Biochemist: A glutamate sits just after two consecutive prolines, near the start of a helix. It marks the site where a nanobody is modelled against our target, a gammaproteobacterial protein containing a co-chaperone DjlA N-terminal domain.

The target sequence is: MERVLEGREPPELTIAALLVELTRSDFTTSQVELDEVRRLLMERFGLEETAVQALVADASARADRAVSLHEFTHRLNRELADSDKLEMIEMLWRVSLADGHLDKHEEQLIKRIAGLLHVSDRDRVRLKLKVLEGQA

The starting nanobody is: QVQLQESGGGLVQAGGSLRLSCAASGSLDNILNMGWYRQAPGKEREFVAGILKDGSAIYADSVKGRFTISRDNDTVYLQMNSLKPEDTAVYYCAARSRSTSDPNEFEAYWGQGTQVTVSS

Co-folded model of the target and the binder:
């Protein structure tokens, strides 16, 4: 019998919605950022490309319905282990830095998400530097 | 190894309903997701619906509101309502797992397919 393990099986749709919300926080939606969201979801959840396209479309519809950031992060706090929260923050940095440029609105959003997930400022900055270093 | 067995296809009038079943057997511990794809004559195989490890369902836009994917243990179902002639295709069950030899690789498993024909 397969079952979702508490804190080990993060909610895929909620994670996708948060990543998509990040891409919508600037005034210019980057195709590079959207491509990185798709790649991360394929890698993390083992989804084939057309399945990921459907997941991202559903996540975008959730964001359009004005579901609050607090609702997303509240679910993630209940369902993610601490290591998964750090991975989530790392994924947010990978998306925001995908084109080599960091938008201030995206940085502020990542900071707010990290605070709501109880990720320390030290860890948030460390993960940012890790992603920047991996791009060099 | 994973084996997938589909059933429930057939001929139905437009507006009708069918329920497809996919029974999975074998080494199921590493299954990340399962779902349904379809292939109409002369077209490429396309995603229809998937069920993720956390139980979340995702759907192609063309079937949203009409199809419902669900899971009971090792069997995945696709309830298809309000069927249209455009839904005519061979429907394939699929499962994906992470490779045991390379965790960065995925294995895809496919059933034999079941024909769904929707007449007007």
């Amino acid at each position: 019998m397969e079952r979702v393990l508490e804190g080990r099986e993060p909610p895929e749709l909620t994670i996708a919605a948060l990543l998509v919300e990040l891409t919508r926080s600037d005034f210019t939606t980057s195709q590079v950022e959207l491509d990185e969201v798709r790649r991360l979801l394929m890698e993390r959840f083992g989804l084939e490309e057309t399945a990921v396209q459907a997941l991202v479309a559903d996540a975008s519809a959730r964001a359009d319905r004005a579901v609050s950031l607090h609702e997303f992060t509240h679910r993630l706090n209940r369902e993610l282990a601490d290591s998964d929260k750090l991975e989530m923050i790392e994924m947010l940095w990978r998306v925001s830095l995908a084109d080599g440029h960091l938008d201030k609105h995206e940085e502020q959003l990542i900071k707010r998400i990290a605070g709501l997930l109880h990720v320390s400022d030290r860890d948030r900055v460390r993960l940012k530097l890790k992603v920047l270093e991996g791009q060099a | 190894q994973v084996q997938l067995q589909e059933s429930g296809g057939g001929l139905v009038q437009a507006g009708g309903s069918l329920r497809l079943s996919c029974a999975a057997s074998g080494s199921l511990d590493n299954i990340l997701n399962m779902g349904w794809y379809r292939q109409a004559p002369g077209k490429e195989r396309e995603f229809v619906a998937g069920i993720l490890k956390d139980g979340s369902a995702i759907y192609a836009d063309s079937v949203k509101g009409r199809f419902t994917i669900s899971r009971d243990n090792d069997t995945v179902y696709l309830q298809m309502n309000s069927l249209k002639p455009e839904d005519t295709a061979v429907y394939y069950c699929a499962a994906r797992s992470r490779s045991t030899s390379d965790p960065n690789e995925f294995e895809a498993y496919w059933g034999q397919g079941t024909q769904v024909t929707v007449s007007s």

Structural biologist: That is the target's Glu12, numbering each chain sequentially rather than by an antibody scheme. The structures and binding effects are all predictions, not measurements. We compare each mutant with the reference, the best design so far.

Biochemist: In the nanobody's CDR1, does Asn33Ser weaken binding?

Structural biologist: Yes, the prediction is much weaker. Asn33 hydrogen-bonds to the backbone of target Phe45 and Gly46 and rests against Leu47. The mutant has no reliable pose; serine is probably too short to bridge that loop.

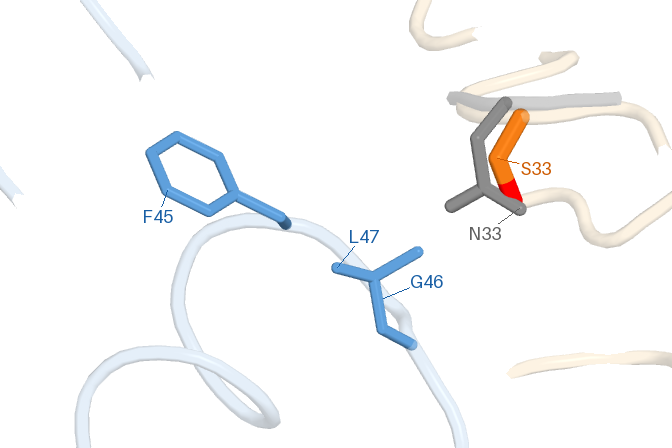
Asn33Ser beside target Phe45, Gly46 and Leu47, with the old side chain gray, the new one orange and target residues blue. These views use one predicted model apiece and draw its polar contacts as dashes; the text counts only contacts that most of the models share.

Biochemist: Is Leu52Asn, in CDR2, expected to enhance or reduce affinity?

Structural biologist: Expected to reduce it sharply. Leu52 lies against target Glu12 and Leu47, and a polar amide presumably cannot replace that hydrophobic packing. No convincing binding mode emerges.

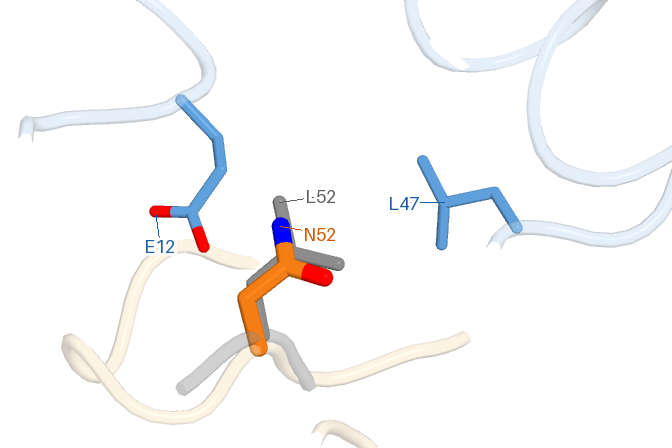
Leu52Asn overlaid on the reference pose, with target Glu12 and Leu47.

Biochemist: Can Ile58Thr, also in CDR2, be regarded as beneficial?

Structural biologist: No, it is predicted to be very detrimental. Ile58 covers Ala51 and Leu55 on a target helix. Threonine is smaller and more polar, likely a poor fit for that greasy surface, and the mutant's placement is uncertain.

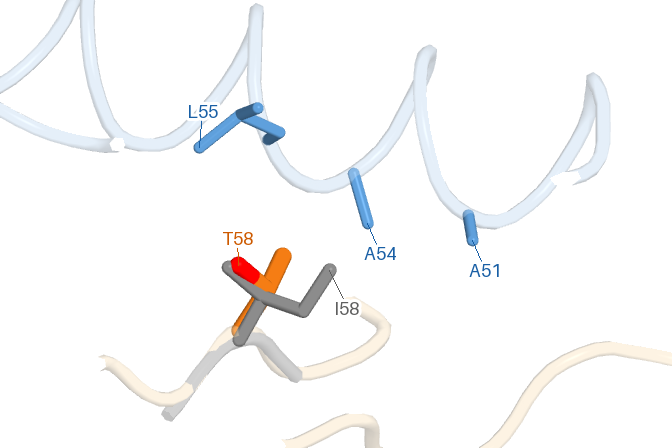
Ile58Thr overlaid on the reference pose, with target Ala51, Ala54 and Leu55.

Biochemist: Characterise the outcome of Leu32Asp in CDR1.

Structural biologist: Severely impaired predicted binding, with no dependable pose. Leu32 only grazes target Phe45 and Gly46, so lost contact explains little. A carboxylate may be costly beside that aromatic ring and the loop's carbonyls.

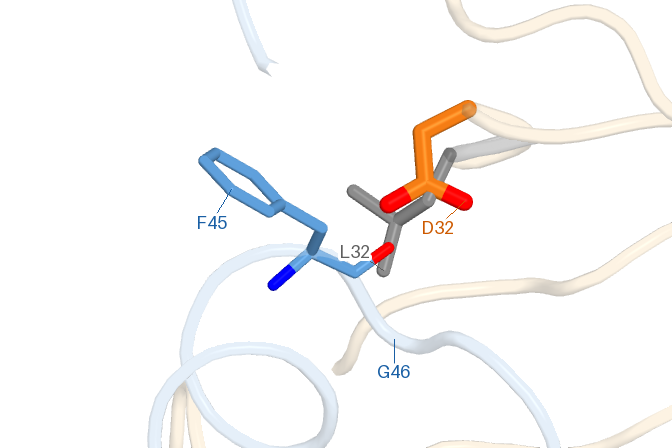
Leu32Asp overlaid on the reference pose, with target Phe45 and Gly46.

Biochemist: Suppose someone swapped in Ser56Asp in CDR2. Would that be an upgrade?

Structural biologist: No, a predicted downgrade. Ser56 brushes target Leu13, whereas aspartate meets Pro10. That contact doesn't account for the loss, though extra negative charge may be unwelcome near Glu12.

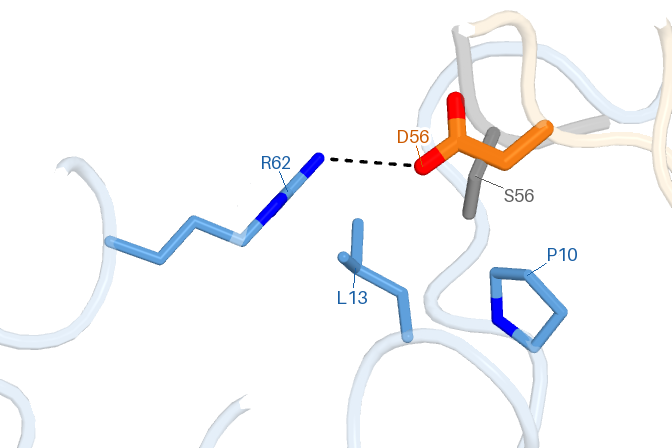
Ser56Asp with target Pro10, Leu13 and Arg62.

Biochemist: Briefly: Ser56Thr and binding?

Structural biologist: Predicted to improve it. Threonine also reaches target Pro10, but stays neutral and keeps a hydroxyl. Nanobody Leu32 and Leu52 gain contact with target Phe45, while Ile58 trades Ala51 for Leu47, so the added methyl may help reseat the interface. This mutant becomes the reference.

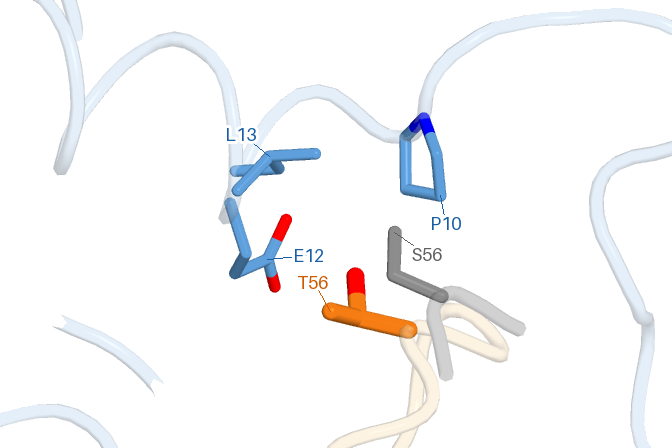
Ser56Thr with target Pro10, Glu12 and Leu13.

Biochemist: Does Arg96Trp in CDR3 weaken binding?

Structural biologist: Yes, drastically in the model. Arg96 hydrogen-bonds to the backbone of target Gly46, near acidic Glu48. A rigid, neutral indole probably cannot stand in for that long cation, and no trustworthy pose remains.

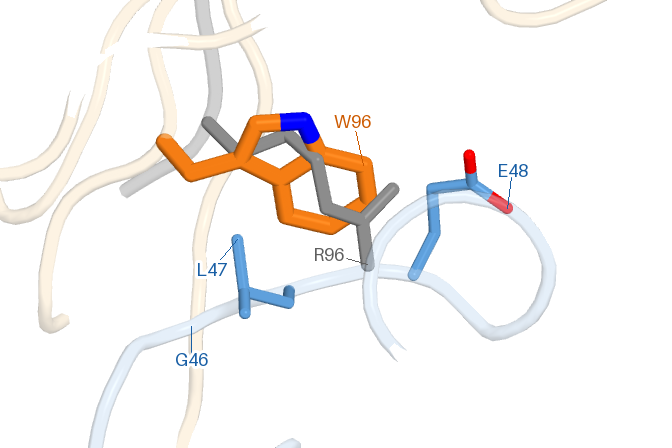
Arg96Trp with target Gly46, Leu47 and Glu48.

Biochemist: Is Asp54Phe in CDR2 expected to enhance or reduce affinity?

Structural biologist: Expected to enhance it. Asp54 touches target Pro10, Pro11 and Glu12 and hydrogen-bonds to the Glu12 backbone, but puts two negative charges close together. Phe54 packs against Glu12 and bonds to it through its own backbone. Nanobody Lys53 and Thr56 also gain hydrogen bonds to Glu12, although Ile58 leaves target Leu47. Removing the repulsion plausibly lets CDR2 close around the glutamate. The reference now carries Phe54 and Thr56.

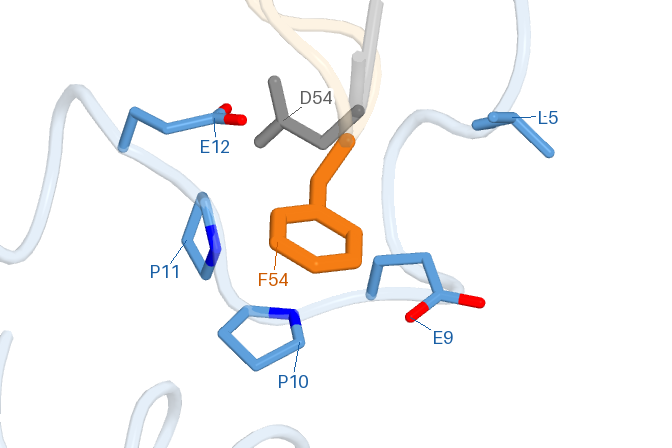
Asp54Phe with target Leu5, Glu9, Pro10, Pro11 and Glu12.

Biochemist: Can Lys53Arg, next door, be regarded as beneficial?

Structural biologist: No, it looks inconsequential in the prediction. Both residues bond to target Glu12 through their main chain, which may explain why either serves. Lysine stays.

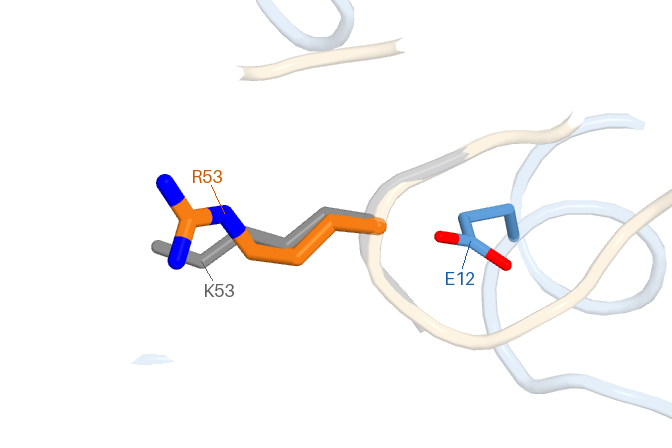
Lys53Arg with target Glu12.

Biochemist: Characterise the outcome of Thr56Ile.

Structural biologist: Impaired binding is predicted. Thr56 hydrogen-bonds to target Glu12 through both side chain and backbone. Isoleucine loses both bonds while contacting Pro10, Glu12 and Leu13, and nanobody Phe47 picks up target Thr50. The extra packing apparently doesn't compensate.

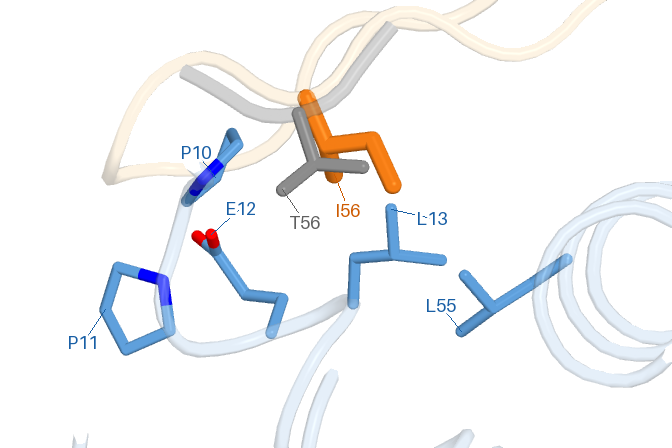
Thr56Ile with target Pro10, Pro11, Glu12, Leu13 and Leu55.

Biochemist: Suppose someone swapped in Arg96Glu. An upgrade?

Structural biologist: No, a steep predicted downgrade. The hydrogen bond to target Gly46 disappears, and the new carboxylate sits near Glu48. Together with the tryptophan result, this suggests the position needs arginine's reach and positive charge.

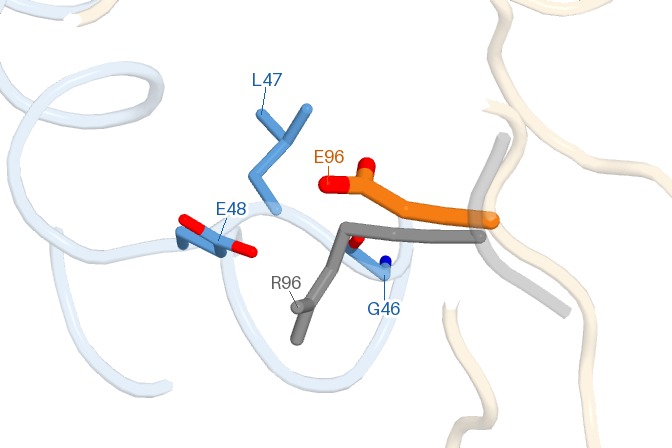
Arg96Glu with target Gly46, Leu47 and Glu48.

Biochemist: Briefly: Leu52Phe and binding?

Structural biologist: Expected to impair it badly. The ring keeps leucine's contacts with target Glu12, Phe45 and Leu47 and adds Leu55. But nanobody Asn33 loses Leu47, and Lys53 loses its bond to Glu12. I infer that the ring crowds its neighbours, so size matters here as well as hydrophobicity.

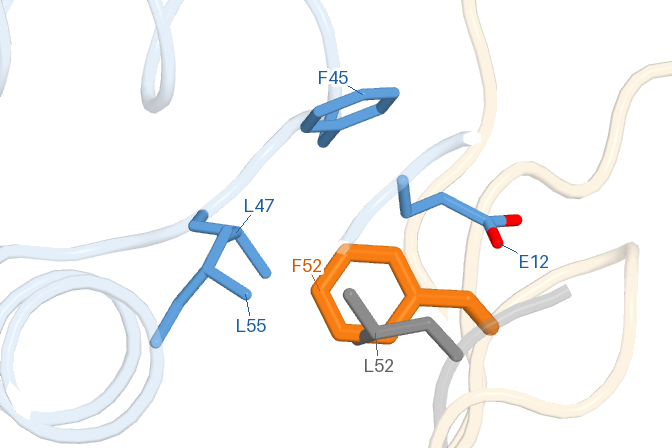
Leu52Phe with target Glu12, Phe45, Leu47 and Leu55.

Biochemist: Does Asn33Gly weaken binding?

Structural biologist: Yes, the computed loss is large. Glycine makes no lasting contact, giving up the bonds to target Phe45 and Gly46 and the packing against Leu47. Elsewhere, nanobody Phe47 gains target Thr50, Thr56 bonds to the Leu13 backbone, and Ile58 shifts from Ala51 to Leu47. As with serine, the missing amide seems decisive.

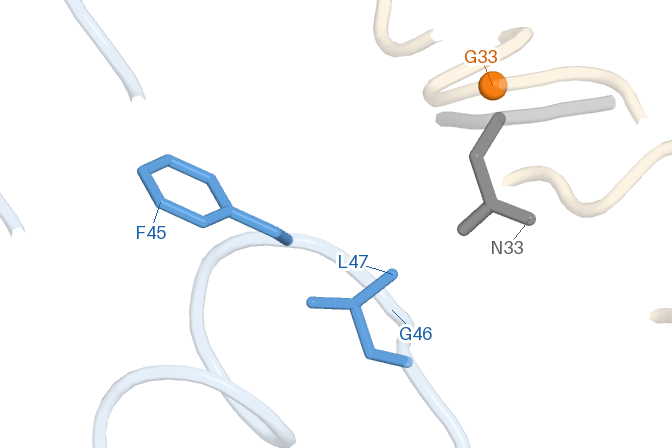
Asn33Gly with target Phe45, Gly46 and Leu47.

Biochemist: Is Gly55Leu in CDR2 expected to enhance or reduce affinity?

Structural biologist: Expected to do neither. Gly55 scarcely meets target Glu12, while leucine reaches target Leu5. That contact may be too peripheral to matter, and the reference keeps glycine.

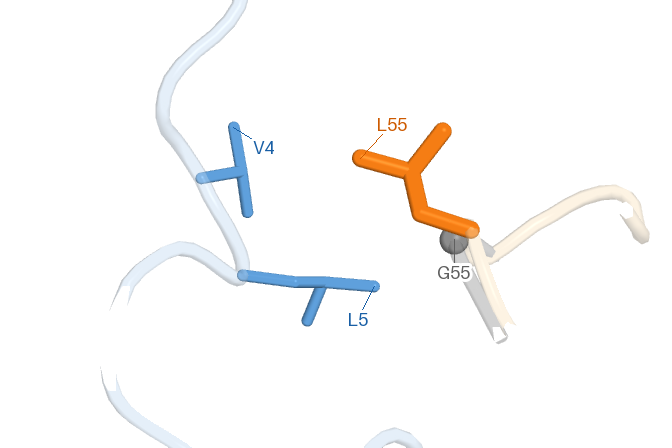
Gly55Leu with target Val4 and Leu5.

Biochemist: Can Thr56Val be regarded as beneficial?

Structural biologist: No, it is detrimental in the model. Valine touches target Pro10, Glu12 and Leu13 but, like isoleucine, lacks both hydrogen bonds to Glu12. Since it nearly matches threonine in shape, the hydroxyl is the likely difference.

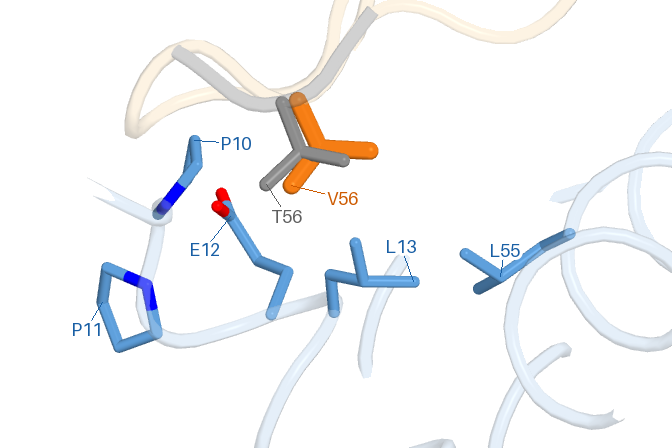
Thr56Val with target Pro10, Pro11, Glu12, Leu13 and Leu55.

Biochemist: Characterise the outcome of Phe54Leu.

Structural biologist: Improved predicted binding. Leucine preserves phenylalanine's packing and main-chain bond with target Glu12 and adds contact with Pro11. It still avoids aspartate's charge, and may fit beside the proline more snugly than a flat ring. This substitution is kept.

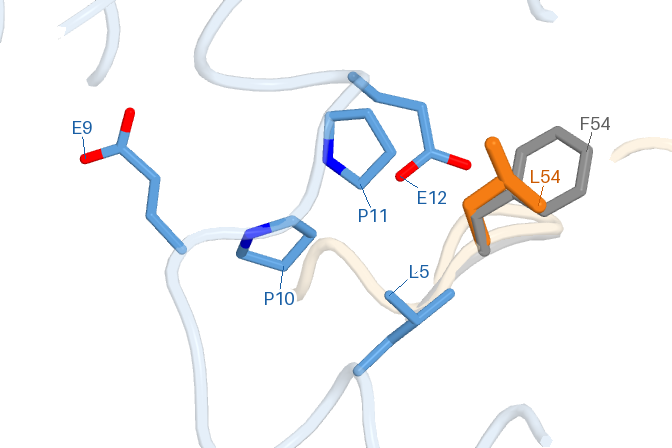
Phe54Leu with target Leu5, Glu9, Pro10, Pro11 and Glu12.

Biochemist: Which design comes out best overall?

Structural biologist: The one carrying Asp54Leu and Ser56Thr relative to the start. Its predicted binding is far better, and its interface is modelled with confidence.

Its sequence is: QVQLQESGGGLVQAGGSLRLSCAASGSLDNILNMGWYRQAPGKEREFVAGILKLGTAIYADSVKGRFTISRDNDTVYLQMNSLKPEDTAVYYCAARSRSTSDPNEFEAYWGQGTQVTVSS

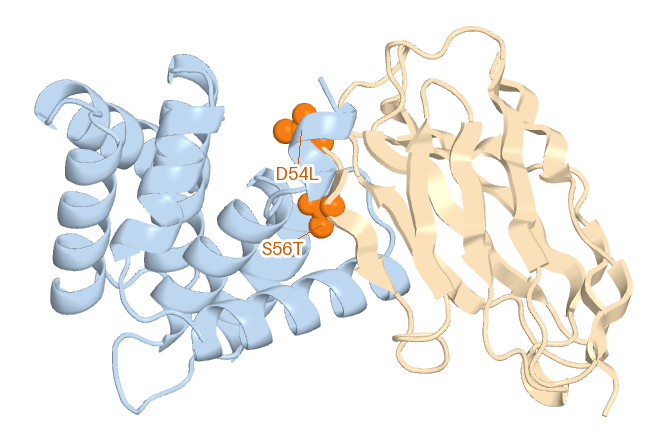
The final complex, with the target pale blue, the nanobody pale orange and side chains differing from the start as orange spheres.

Biochemist: So what does this target want from a binder?

Structural biologist: The predictions favor a CDR2 that surrounds target Glu12 with hydrogen bonds and neutral packing. That means a hydrophobic residue at nanobody position 54, leucine ahead of phenylalanine, and threonine at 56, offering both a methyl and a hydroxyl. At the target's Phe45 to Leu47 stretch, they favor nanobody Asn33 and Arg96 for bonding to the backbone, with Leu32 and Leu52 for packing. Ile58 covers the neighbouring helix.

Nanobody positions 53 and 55 tolerate the substitutions tried. Other modelled contacts go untested, including nanobody Tyr37 with target Glu48, and the salt bridges from nanobody Lys64 and Asp72 to target Asp58 and Arg3.

The predictions argue against acidic residues at nanobody positions 32, 54, 56 and 96, a shorter side chain at 33, the polar replacements tried at 52 and 58, aromatic bulk at 52 or 96, and a purely hydrophobic residue at 56.